# Mutating a minibinder against a DUF1367 family protein

The starting design was a 65-residue helical minibinder that lay with its second and third helices, and the loop between them, against a mostly helical surface of a DUF1367 family protein from Pseudomonadota. All structures and binding outcomes described here were computed, not measured.

Target sequence: MATAFLVKAHGSGYLMPDDESSIEVIEKIKAGSVVKAEITQPRNWKFHKKFFALVNVAFEAWDMPGVEYKGMQVNKNRDRFRKDLIILAGYGHPVVNLRGEVRYEAKSISFGSMDELEFEELYSRVVDVVLAKVLMHYSRSDLDEQVNRVLSFV

Starting binder sequence: MEEELLKIAKKIVNEVPEEDLTIALMAGIFELLESTGKDYSYDDFEKIYDFAKEKMEEFLKEKKQ

Binder helix 2 ran from target R149, V150 and F153 across to W45 and K49. Helix 3 covered target F52 and formed salt bridges with R78, R82 and E60. Each variant was made from, and compared with, the best design so far, called the template.

## F30M

Binder F30, in helix 2, rested against target K49 and F52. Replacing it with methionine was predicted to be deleterious. The variant had no reliable bound pose, perhaps because a flexible chain filled this site less well than a flat ring.

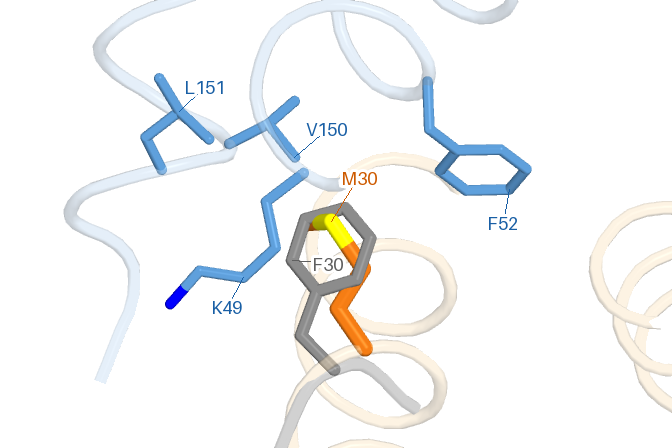
F30M near target K49 and F52, with the old side chain gray, the new one orange and target residues blue. Each close-up shows one of several predicted models, with close polar atoms joined by dashes; only those that persist from model to model count as bonds in the text.

## M26W+L33W+Y42E+E46I

In helix 2, M26 touched target F52, N56 and V150, and L33 touched W45. In helix 3, Y42 lay against target F51, F52, R82 and F111, while E46 contacted F52 and R78 and paired with R82. Together the mutations were predicted to be strongly deleterious. No convincing complex emerged. Added bulk, a charge among aromatic rings and a lost salt bridge were all plausible causes.

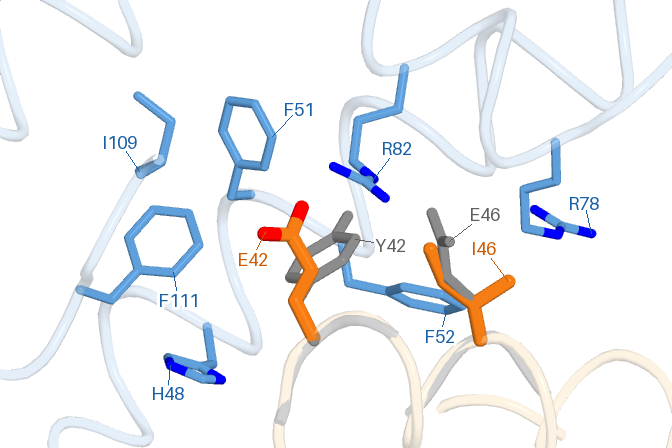
Y42E and E46I laid onto the template's pose, near target F51, F52, R78 and R82.

## E34T+D39N+Y40Q+F45Q

Binder E34, in helix 2, touched target W45 and paired with K49. In the loop, D39 grazed target R43 and Y40 leaned on W45, while F45 of helix 3 contacted target W45 and F52. The prediction for this set was strongly deleterious, and the binder's placement became uncertain. Trading aromatic rings for glutamines may have stripped cover from target W45, although no mutation could be blamed individually.

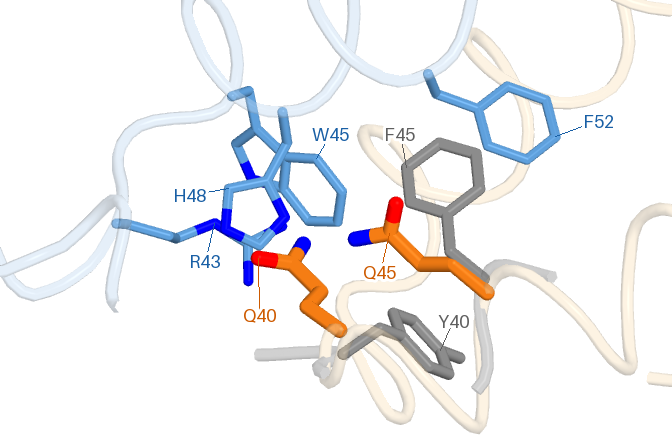
F45Q and Y40Q laid onto the template's pose, near target W45 and F52.

## M26Q+E31K+Y40F+D43F

Binder M26 touched target F52, N56 and V150, whereas E31, also in helix 2, had no steady partner. Loop residue Y40 lay on target W45, and D43 of helix 3 paired with target R82 but sat near the like-charged D79. This combination was predicted to be beneficial and became the template.

The pose shifted. Q26 hydrogen-bonded to target N56, and K31 to the backbone of target F153. F40 contacted target W45, H48 and F52, and F43 also settled on W45. Binder K38 gained a backbone hydrogen bond to that tryptophan, while Y42 left target F51, F52 and R82. Better burial of target W45 and less repulsion from D79 may have helped, but the credit belonged to the set.

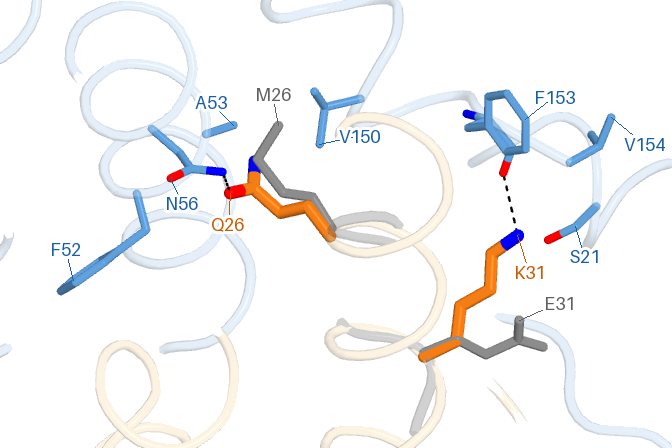
M26Q and E31K near target N56, V150 and F153, with the old binder laid onto the new pose.

## L33I+D39R+F40Y+E46M

Binder L33 touched target W45, D39 hydrogen-bonded to N44, and F40 lay against W45, H48 and F52. E46 contacted target F52, R78 and D79 and paired with R82. Changing all four was predicted to be highly deleterious, leaving no dependable pose. Removing acids and adding an arginine may have suited this arginine-rich surface poorly, though the effects could not be separated.

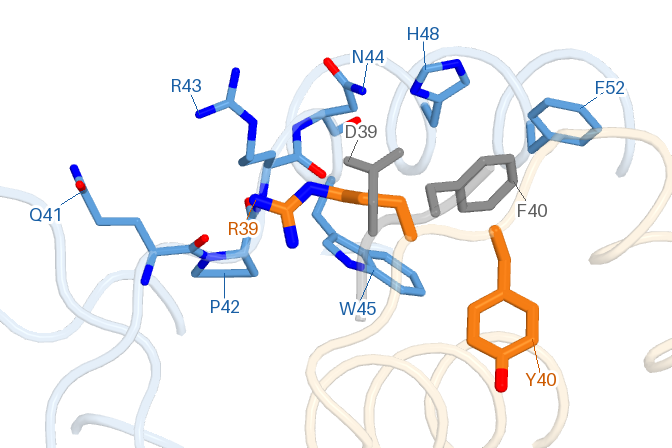
D39R and F40Y laid onto the template's pose, near target R43, N44 and W45.

## I23V

Binder I23, in helix 2, nestled against target R149, V150 and F153. Shortening it to valine was predicted to be neutral, so the template kept isoleucine. Valine reached the same residues, suggesting that either branched hydrophobic side chain could serve.

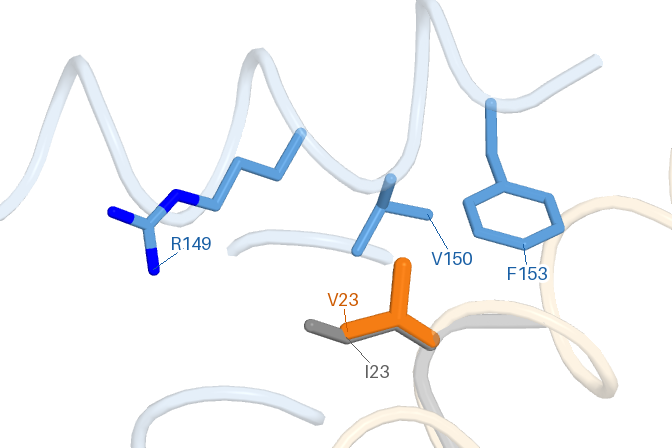
I23V near target R149, V150 and F153, with the old binder laid onto the new pose.

## E46F

Binder E46 formed a salt bridge with target R82, beside F52, R78 and the acidic D79. Phenylalanine here was predicted to be strongly deleterious. The ring lay against target V55, N56 and R78, the salt bridge vanished, and binder F43 left target W45. Pairing with R82 apparently mattered more than escaping the nearby negative charge.

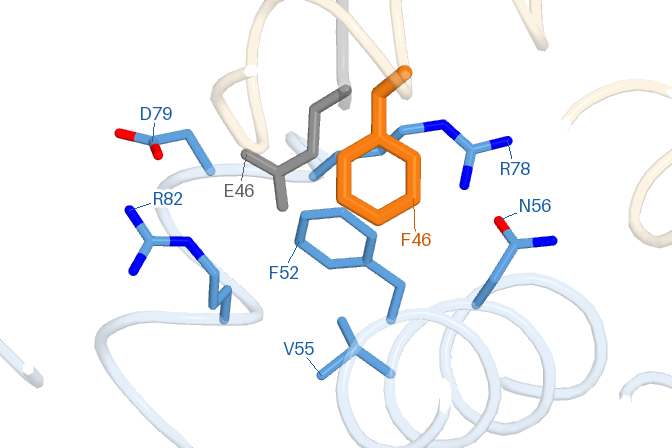
E46F among target V55, N56, R78, D79 and R82.

## F30W

In the current template, binder F30 touched only target K49. Enlarging it to tryptophan was predicted to be beneficial, and the mutation was carried forward. W30 spanned target W45, H48 and K49, while binder Q26 and Y49 gained contact with target F52. The broader ring probably filled the site better, outweighing the loss of the hydrogen bonds from binder Q26 and K31.

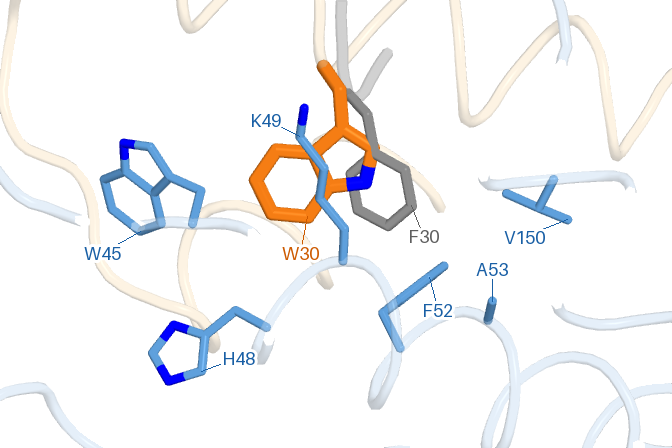
F30W beside target W45, H48 and K49.

## T22S

Binder T22, in helix 2, made no lasting contact with the target. The serine variant, predicted to be beneficial, became the next template. S22 hydrogen-bonded to target N56. Elsewhere, binder Q26 reached target A53, K53 packed against target E60, and the F40 backbone bonded to target R43. Dropping the methyl group may have let the hydroxyl approach its partner and the binder seat more closely.

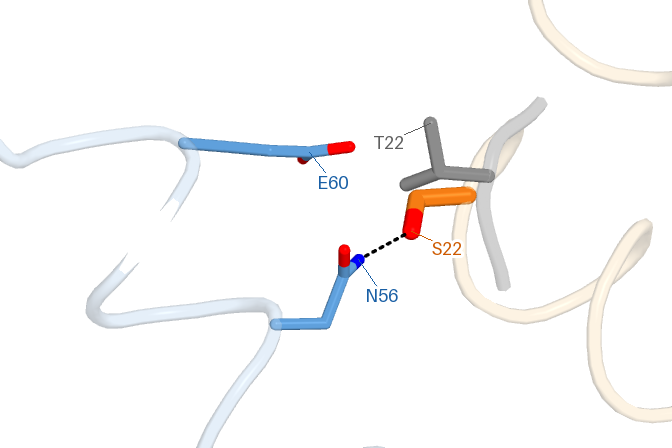
T22S near target N56 and E60.

## F45L

Binder F45, in helix 3, rested on target F52. A strongly deleterious effect was predicted for leucine. It still touched F52, but the hydrogen bonds from binder S22 and the F40 backbone disappeared. The larger ring may have been needed to hold the binder in register.

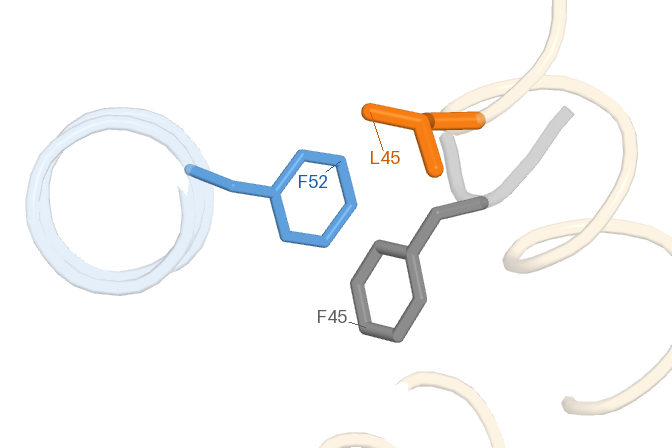
F45L beside target F52.

## E46D

Binder E46 lay against target F52 and R78 and paired with R82. Shortening it to aspartate was predicted to be highly deleterious. D46 formed salt bridges with both arginines and remained near target D79, but lost F52, and binder D50 and K53 packed less well. With the phenylalanine result, this suggested that the position needed glutamate's length as well as its charge.

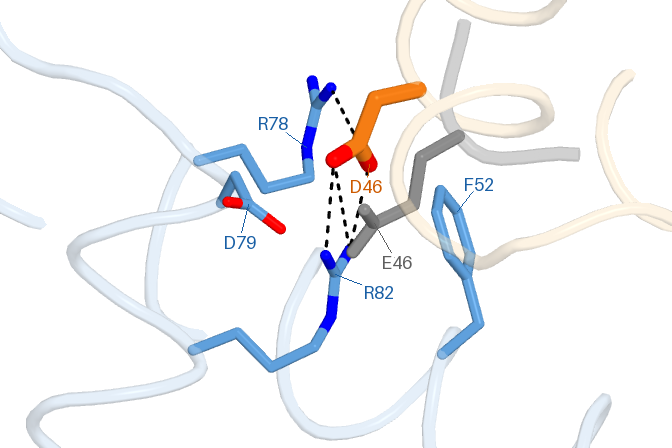
D46 in place of E46, among target F52, R78, D79 and R82.

## D50A

Binder D50, in helix 3, packed against target R78 in a salt bridge. Truncation to alanine was predicted to be severely deleterious. No trustworthy pose remained, consistent with that ion pair anchoring the helix.

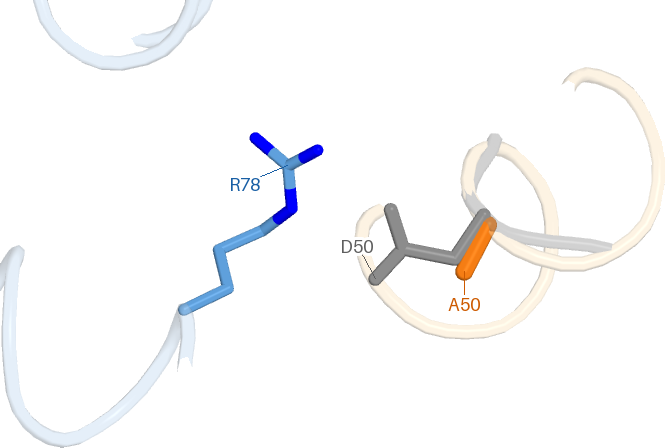
D50A laid onto the template's pose, near target R78.

## W30Q

Binder W30 covered target W45, H48 and K49. With glutamine in its place, the predicted effect was strongly deleterious. The pose moved, and Q30 kept only target K49, bonding to its backbone. Binder S22 lost target N56, and Q26 left F52 and A53. A new hydrogen bond apparently could not replace the ring's broad surface.

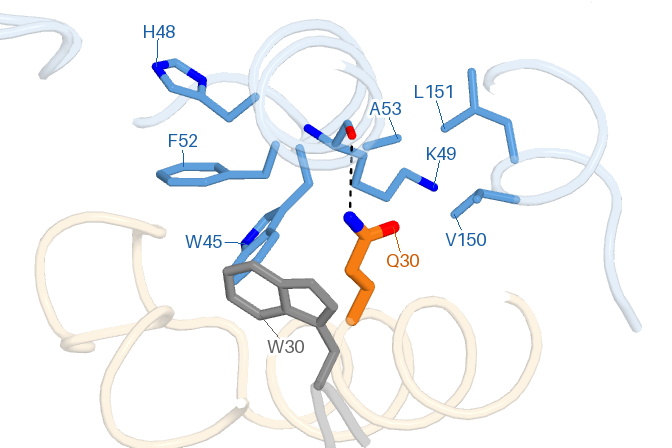
W30Q near target W45, H48 and K49.

## W30D

The same binder tryptophan, lying against target W45, H48 and K49, was next changed to aspartate. This was predicted to be highly deleterious, and the binder could not be placed with confidence. Although an acid might have paired with target K49, all the substitutions here pointed to a preference for a large aromatic group.

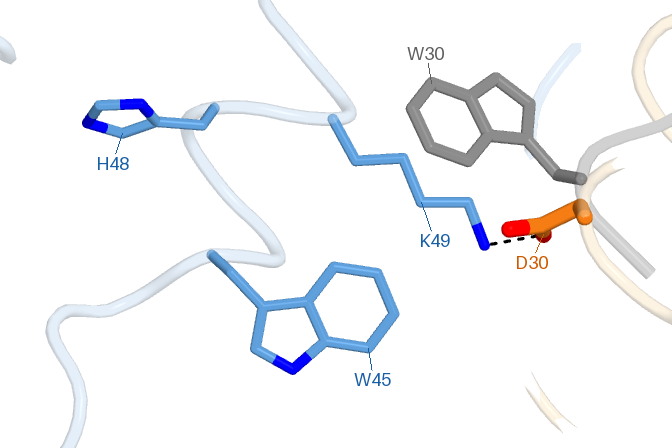
W30D near target W45, H48 and K49.

## D39S

In the binder's loop, D39 now formed a salt bridge with target R43. Serine was predicted to be deleterious. It hydrogen-bonded to the same arginine, but an uncharged hydroxyl probably held it less firmly than a carboxylate.

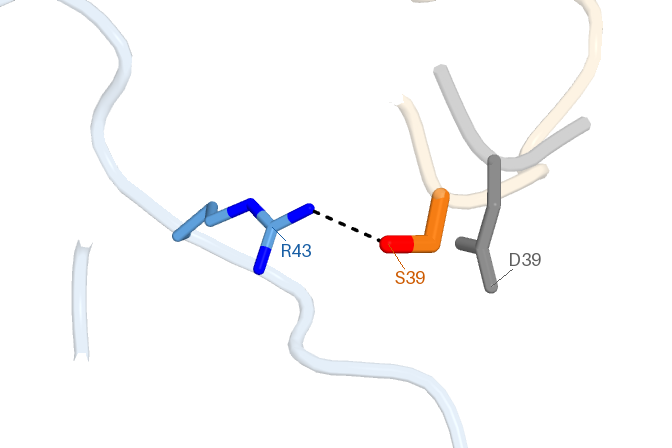
D39S beside target R43.

## D20S+A24K+F45H+E46D

In helix 2, D20 paired with target R149 and A24 touched F153. In helix 3, F45 rested on target F52, and E46 contacted F52, R78 and R82. The combined mutations were predicted to be strongly deleterious and yielded no credible pose. E46D had been costly alone and may have sufficed, so little could be learned about the others.

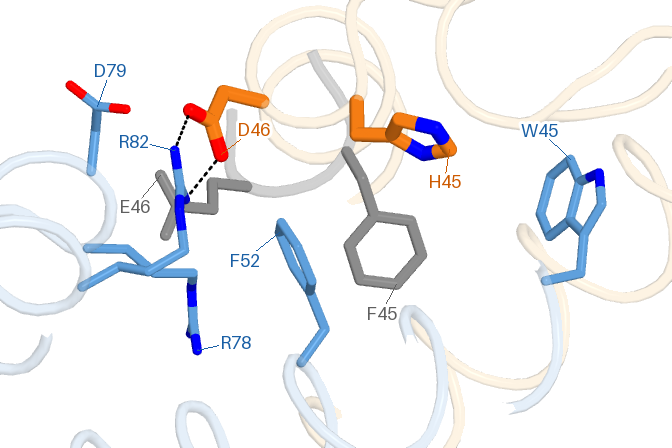
E46D and F45H near target W45, F52, R78 and R82.

## D50E

Binder D50 both packed against and paired with target R78. Lengthening it to glutamate was predicted to be severely deleterious. The salt bridge survived, but the close packing did not, and binder D39 and F40 lost their bonds to target R43. Since alanine had also fared badly, the site seemed to require a negative charge at aspartate's shorter reach.

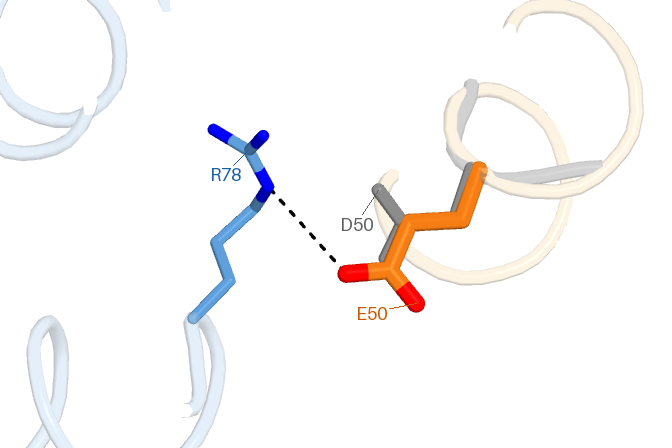
D50E beside target R78, with the old binder laid onto the new pose.

## Q26H

Binder Q26, in helix 2, fitted against target F52, A53 and V150. For histidine, the prediction was strongly deleterious. H26 bonded to the backbone of target F52 and touched A53, N56 and V150, but the pose shifted, breaking the links from binder S22 to target N56 and from the loop to target R43. The rigid ring may have fitted only by displacing the binder.

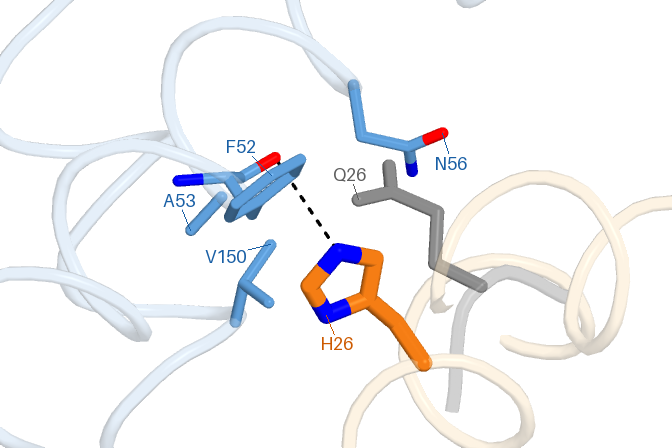
Q26H among target F52, A53, N56 and V150.

## What the predictions favor

The best design carried T22S+M26Q+F30W+E31K+Y40F+D43F. It had a confidently modelled interface and was predicted to bind far better than the starting design.

Final binder sequence: MEEELLKIAKKIVNEVPEEDLSIALQAGIWKLLESTGKDFSYFDFEKIYDFAKEKMEEFLKEKKQ

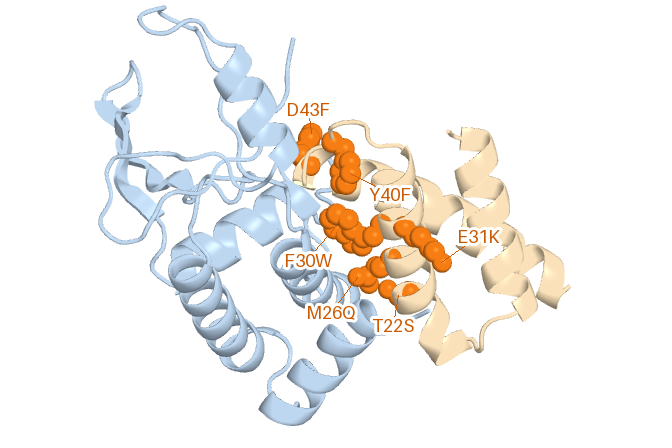
The final complex, with the target pale blue, the binder pale orange and the mutated side chains as orange spheres.

The predictions favored an aromatic center. Binder position 30 did best with tryptophan across target W45, H48 and K49, and position 45 preferred phenylalanine to leucine on target F52. Binder F40, Y42 and Y49 extended this surface, though none was tested alone. Toward target V150 and F153, binder position 23 accepted isoleucine or valine, and position 26 preferred glutamine to histidine. Serine at binder position 22 supplied a hydrogen bond to target N56.

Around that center, the predictions favored acids matched to the target's arginines: binder D39 for R43, E46 for R82 and D50 for R78. Binder D20, E34 and K53 added salt bridges to target R149, K49 and E60, whose separate value was untested. The changes to avoid were shrinking the central rings, neutralizing the acids at binder positions 39, 46 and 50, and swapping aspartate and glutamate at 46 or 50. Even mutations that kept a local contact often loosened distant ones, so each side chain had to suit the pose of the whole binder.